User: An arginine sits on a helix of my target, a DUF1722 domain-containing protein from Salinicoccus, in a site mixing charged and aromatic side chains. What suits a minibinder here?

Target: MKERGRMEQLWAHEKYRVMFHSQKHYNEIREVLKGAASYETVERLIMEAIKVSPTKGSMMNAIDHMWGYFRNCSDEDEKAEYRRLKEHLLEGEVEAEALLYFLAVLSKKYHEQYLLNSSIMESYI

Starting binder: MASKKDKASKEDLNELGRILRRDNFEGFKAFMEERGLEADRKLFIDMQDLSDEEVEEWFRKRGLVREDQ

Modelled complex:
Amino acid sequence: MKERGRMEQLWAHEKYRVMFHSQKHYNEIREVLKGAASYETVERLIMEAIKVSPTKGSMMNAIDHMWGYFRNCSDEDEKAEYRRLKEHLLEGEVEAEALLYFLAVLSKKYHEQYLLNSSIMESYI
Amino acid sequence: MASKKDKASKEDLNELGRILRRDNFEGFKAFMEERGLEADRKLFIDMQDLSDEEVEEWFRKRGLVREDQ
């Protein structure tokens, strides 16, 4: 497998975890990927990103992006539950892990292998 | 000019959304090439930032949305 292919697999595996931790690093890696990026550069930026403490905003942004996989296939009960969990997260009533668990349940139900293979989902599979 | 075959239906745009979310650059290239459009990584990554509605609007502005129901 070419270096570009290995790098893209690494990014696919880590991108939602990076987004969850740091929008800044997520944006930086995406800019690097537009050009001639090395695997080592992308790996280093990922490792730096994961050390950043998530904020409420970075967590919500990542969760909203992952919800996009289910927007068109989810039923009304699932949409209502997503909205309820988001409201509770914003109010401090639940932690982000509740939303990640919910997304993992939907990933299994709808066979969303891309999310099931993502590092952010590892604890909830 | 794009033909009827080259225009994107709602279902095609939903598939493009899945292609973008899943980092499927080869699928993106095929999707765009089928419609007579150039595709590179810069455009792919830029489009990954768009909502589904913004992607549809991108195609609509170019006359590439099929209005079949």
């Amino acid at each position: 497998m070419k270096e570009r292919g290995r790098m893209e697999q690494l990014w696919a595996h880590e991108k939602y975890r990076v987004m969850f931790h740091s929008q800044k690093h997520y944006n930086e890696i995406r800019e690097v990927l537009k050009g001639a990026a090395s695997y080592e550069t992308v790996e280093r930026l990922i490792m730096e990103a994961i050390k950043v403490s998530p904020t409420k905003g970075s967590m919500m942004n990542a969760i909203d992006h992952m919800w996009g996989y289910f927007r068109n296939c989810s039923d009304e009960d699932e949409k209502a539950e997503y909205r309820r969990l988001k409201e509770h997260l914003l109010e401090g009533e639940v932690e982000a892990e509740a939303l990640l668990y919910f997304l993992a349940v939907l990933s299994k139900k709808y066979h969303e292998q891309y999310l099931l293979n993502s590092s952010i989902m590892e604890s909830y599979i | 000019m794009a033909s009827k075959k080259d225009k994107a239906s709602k279902e095609d745009l939903n598939e493009l959304g899945r292609i973008l979310r899943r980092d499927n650059f080869e699928g993106f290239k095929a999707f765009m090439e089928e419609r007579g459009l150039e595709a590179d990584r810069k455009l792919f990554i830029d489009m990954q930032d768009l909502s589904d509605e913004e992607v549809e609007e991108w195609f609509r502005k170019r006359g590439l949305v099929r209005e079949d129901q």

Expert: That arginine is target R30, and the starting binder has no reliably predicted placement anywhere on the protein. Every structure and outcome here is computed rather than measured.

User: Classify I45F with M47T: enhancing, neutral or detrimental?

Expert: Enhancing, in the prediction. The binder gains a defined pose, with F45 on its third helix resting against target R30, L33 and K34 and making a backbone hydrogen bond to R30. Binder T47 makes no lasting contact, so the aromatic ring is the likelier cause, though neither mutation is isolated. This becomes the working design.

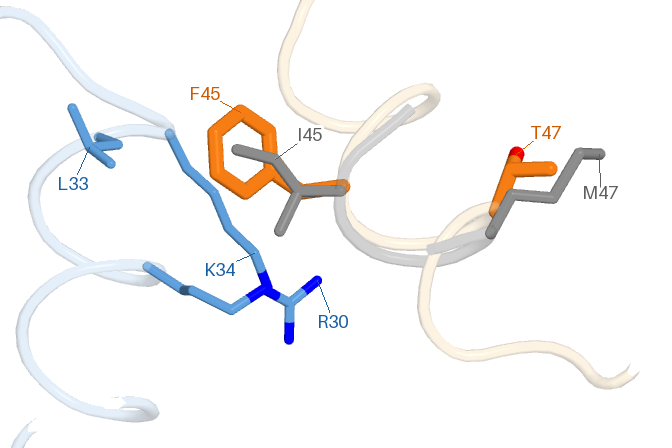
I45F and M47T, with old side chains gray, new ones orange, and target R30, L33 and K34 blue. Dashes in these pictures mark polar contacts in a single prediction; the text counts only contacts that most of the models share.

User: Your verdict on F45Y with D49E: a help, a hindrance or neither?

Expert: Neither, really, as modelled. Tyrosine keeps the backbone bond and the packing against target L33 and K34. In the binder's loop, E49 trades a salt bridge with target R30 for one with K34, but approaches the negative E31. Neither mutation is kept.

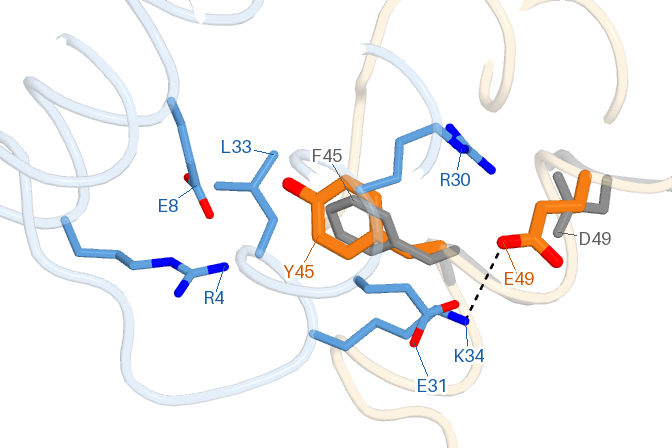
F45Y and D49E beside target R30, E31, L33 and K34.

User: Would R21S hurt how this binder sticks?

Expert: Yes, it's predicted to hurt. R21, on the binder's first helix, lies against target G68 and Y69, with a backbone hydrogen bond to Y69. With serine the pose becomes uncertain, probably because so short a side chain cannot cover that surface. R21 stays.

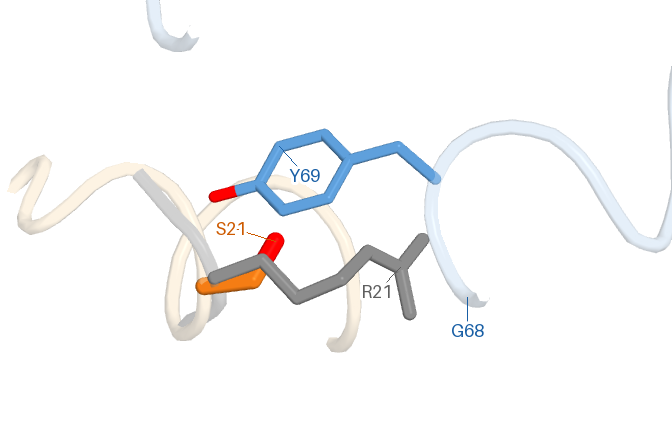
R21S beside target G68 and Y69.

User: How would you classify R21Q, R22Y, D23E and R41D together?

Expert: Strongly detrimental, by prediction. In the working design, binder R22, D23 and R41 form salt bridges with target E112, K15 and E8, respectively. This design has no dependable pose and is dropped. Removing positive charges plausibly spoils the match, but no single mutation can be blamed.

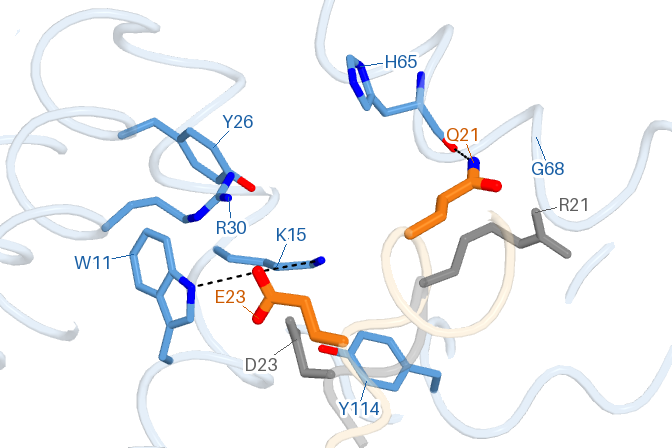
D23E and R21Q with target K15, G68 and Y114.

User: Are D23N, R41E, F45Y and D49G a help or a hindrance?

Expert: A large predicted hindrance. The binder loses the charges that pair with target K15, E8 and R30, and no clear pose remains. Since Y45 is tolerated in an earlier design, the other mutations are likelier suspects. None carries forward.

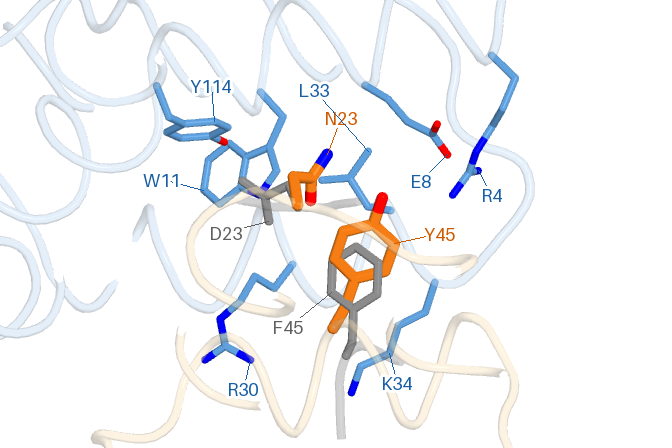
F45Y and D23N with target R30, L33, K34 and Y114.

User: Would Q48D hurt binding?

Expert: No, it's predicted to help greatly. Q48, in a binder loop, only grazes target K15 and R30, whereas D48 forms a salt bridge with R30. Binder D49 gives up its own bridge to R30 and hydrogen-bonds to target Y26. Position 48 seems a good place for a negative charge to meet that arginine. This is now the working design.

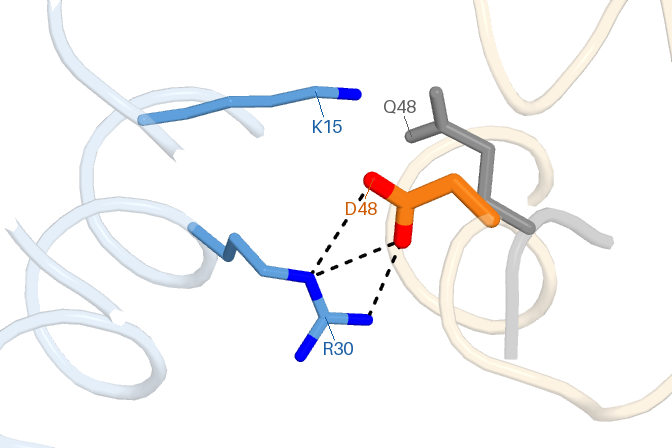
Q48D beside target K15 and R30.

User: Is S9T with N14Q enhancing, neutral or detrimental?

Expert: Neutral, as computed. Binder loop position 9 has no persistent target contact with either side chain, and position 14, on the first helix, just brushes target N72 before and after. Both look peripheral, and the working design stands.

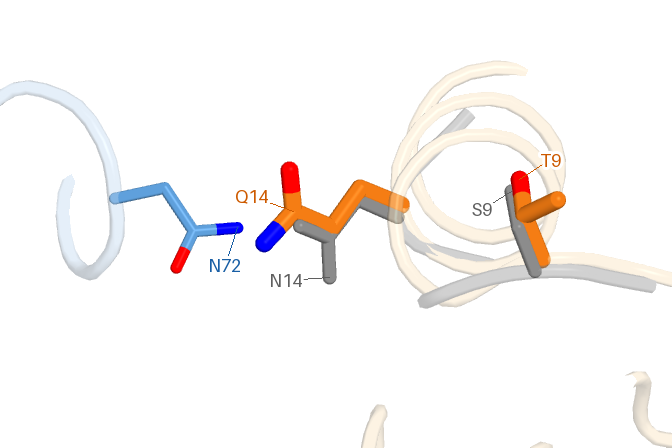
N14Q and S9T, shown with target N72.

User: What's the verdict on R21I, F45Q, D48V and D49Y?

Expert: A major hindrance, the prediction says. These replace the binder's arginine against target Y69, its ring against L33, and both loop aspartates near R30. No trustworthy pose emerges, perhaps because packing and charge pairing suffer together. The design is discarded.

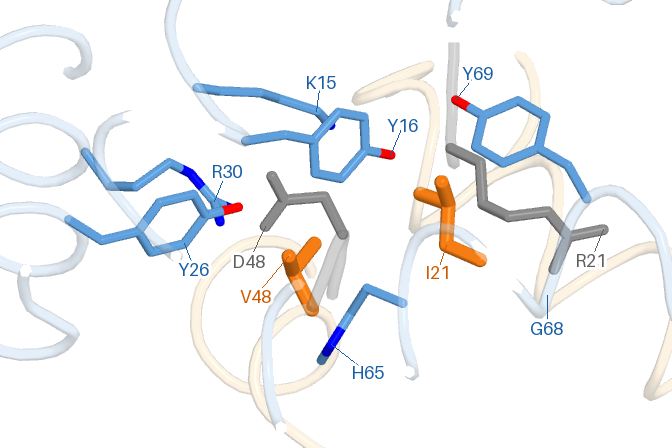
R21I and D48V with target K15, R30, G68 and Y69.

User: Would L20P with D48L weaken binding?

Expert: Yes, it's predicted to hurt badly. Binder L20 only skims target K15, but proline could distort the first helix, while leucine at 48 cannot form the salt bridge to target R30. Either might explain why the binder can no longer be placed with confidence. Neither is kept.

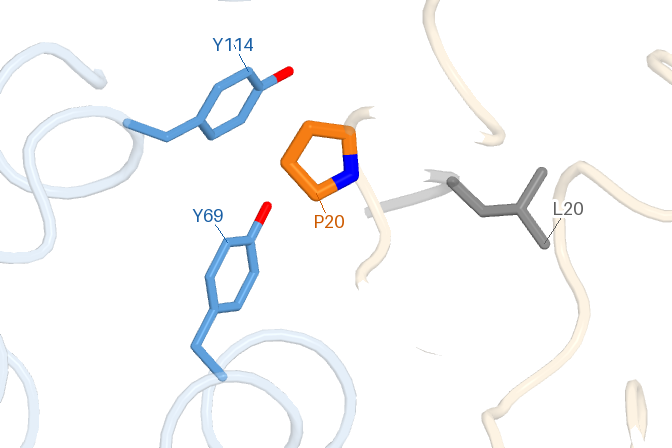
L20P laid onto the earlier pose, with target Y69 and Y114.

User: Classify the effect of F45P alone.

Expert: Severely detrimental to predicted affinity. The ring lying across target R30, L33 and K34 is gone, and the pose becomes unreliable. Proline also lacks the amide hydrogen a helix uses, so lost packing and a disturbed third helix may both matter. F45 stays.

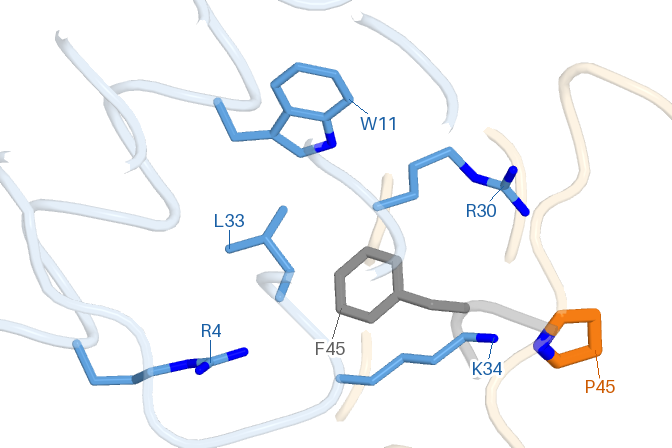
F45P laid onto the earlier pose, with target R30, L33 and K34.

User: L20Y, R21G, R22G and R41K: help, hindrance or neither?

Expert: A large hindrance, as modelled. The glycines strip away binder side chains that meet target G68, Y69, E112 and Y114, and may loosen the first helix. No convincing pose survives, which fits R21S, though the individual effects are inseparable. The working design is unchanged.

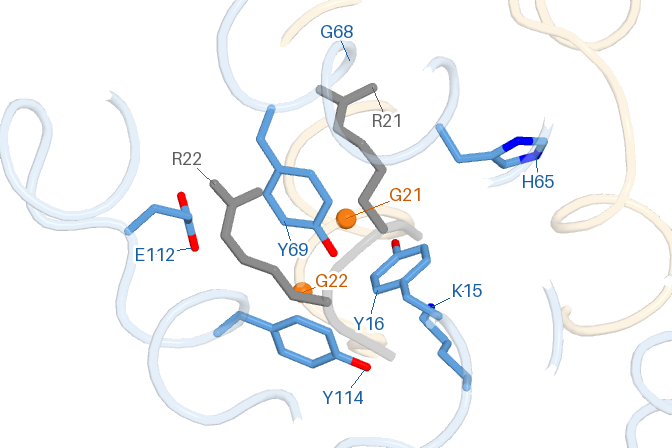
R21G and R22G laid onto the earlier pose, with target G68, Y69, E112 and Y114.

User: Would S9T, N14Q, D23Q and V55I hurt?

Expert: No, they're expected to help, actually. Binder loop residue D23 has a salt bridge to target K15 and a hydrogen bond to Y114. Q23 instead hydrogen-bonds to K15 and nestles against A12, K15 and Y114. Elsewhere, binder D49 regains its bridge to target R30, and binder D52 hydrogen-bonds to target N72.

S9T and N14Q are neutral as a pair, and I55, on the binder's fourth helix, makes no regular contact. Glutamine's broader packing is therefore a plausible cause, though an indirect effect of V55I remains possible. All four enter the working design.

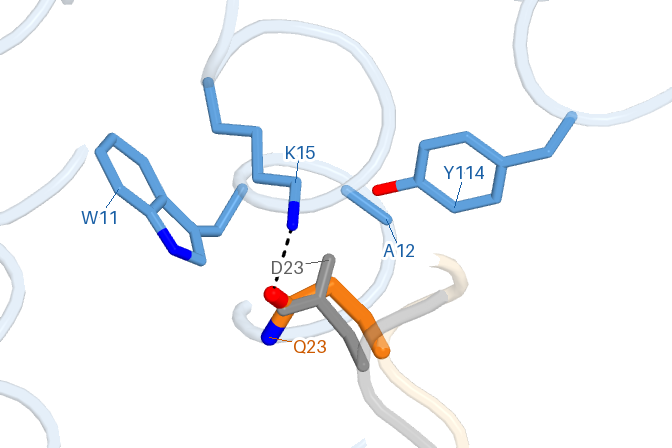
D23Q beside target W11, A12, K15 and Y114.

User: Which class does D46Y with D49E fall into?

Expert: Detrimental, and heavily so in the prediction. D46, on the binder's third helix, pairs with target K34 despite the nearby negative E31, while binder D49 meets target Y26 and R30. This design lacks a settled pose and is dropped. D49E appears in an earlier neutral pair, which casts suspicion on D46Y, but its neighbour at 48 has since changed.

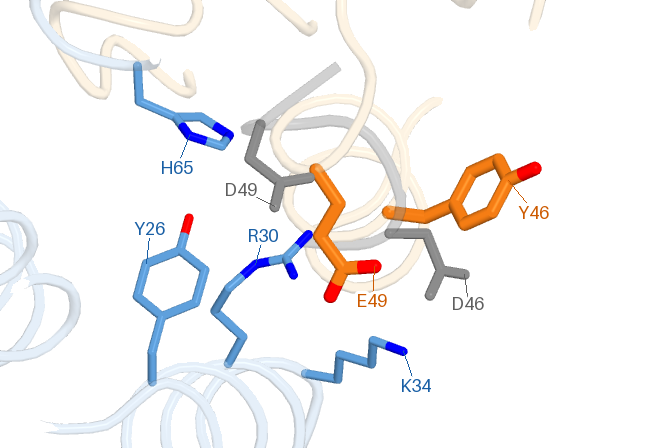
D49E and D46Y laid onto the earlier pose, with target Y26, R30 and K34.

User: And your verdict on R22N with Q23D?

Expert: A hindrance, by prediction. Binder N22 still touches target Y114 and adds a hydrogen bond to Y69, but loses the salt bridge to E112. Binder D23 recovers its bridge to target K15 while losing contact with A12. Either loss could matter, and R22 and Q23 remain.

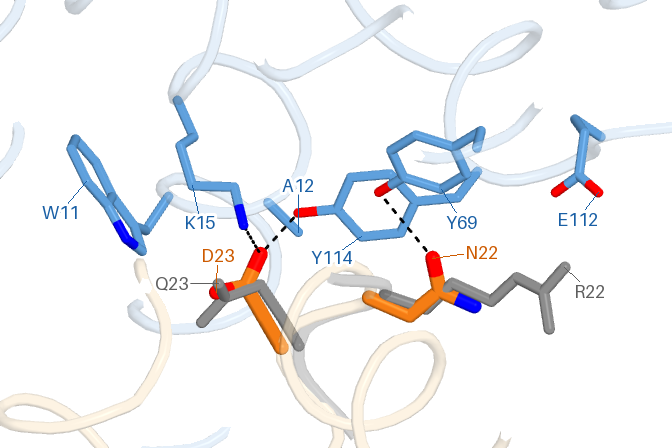
Q23D and R22N with target A12, K15, Y69, E112 and Y114.

User: Would Q23D, R41K, K42E and D52E hurt how it sticks?

Expert: Yes, they're predicted to hurt a great deal. Binder D23 again gives up packing against target A12. Yet K41 retains the bridge to target E8, E52 retains the hydrogen bond to target N72, and binder position 42 still hardly reaches target K34. The contacts don't explain so large a drop. None is kept.

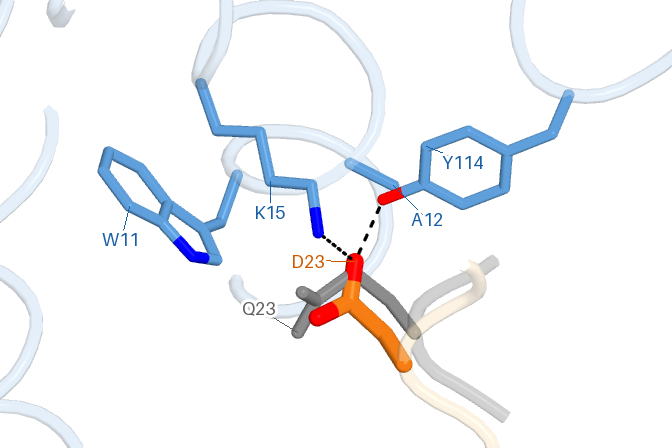
Q23D beside target W11, A12, K15 and Y114.

User: Classify R22H, F45E, D46E and D48W together.

Expert: Highly detrimental, as computed. The binder loses its charged partners for target E112 and R30 at positions 22 and 48, and an acid replaces the ring against the hydrophobic target L33. Any of these could account for the lack of a credible pose. The working design stands.

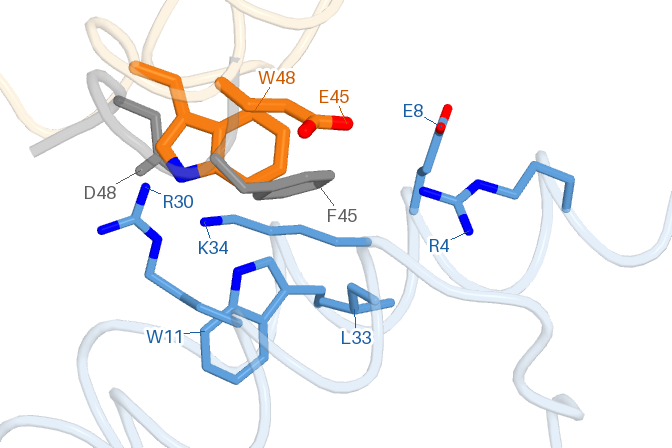
F45E and D48W with target R30, L33 and K34.

User: Which design is best overall?

Expert: The one carrying S9T, N14Q, D23Q, I45F, M47T, Q48D and V55I. It is predicted to bind far better than the start, with a confidently modelled interface.

Final binder: MASKKDKATKEDLQELGRILRRQNFEGFKAFMEERGLEADRKLFFDTDDLSDEEIEEWFRKRGLVREDQ

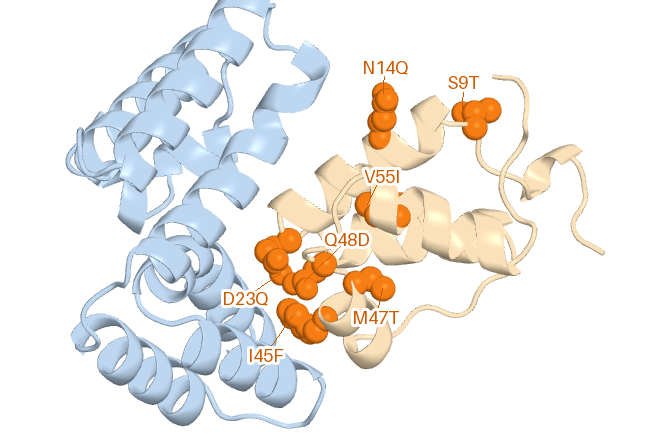
The final complex, with the target pale blue, the binder pale orange and side chains that differ from the start as orange spheres.

User: What does this target want from a binder?

Expert: The predictions favor an aromatic ring at binder position 45 against target L33 and K34, with acids close by: D46 for target K34, and D48 and D49 for target R30. Of these acids, only D48 has its benefit isolated. They also favor binder arginines at 21, against target G68 and Y69, at 22, for target E112 and Y114, and at 41, for target E8. Binder Q23 appears to suit target A12, K15 and Y114, while binder D52 reaches target N72. Support for positions 22, 23, 41 and 52 comes only from contacts and combined mutations.

The predictions argue against shrinking binder R21, putting proline in the contacting helices, or stripping several salt bridges at once. Conservative mutations at the fringe are expected to change little.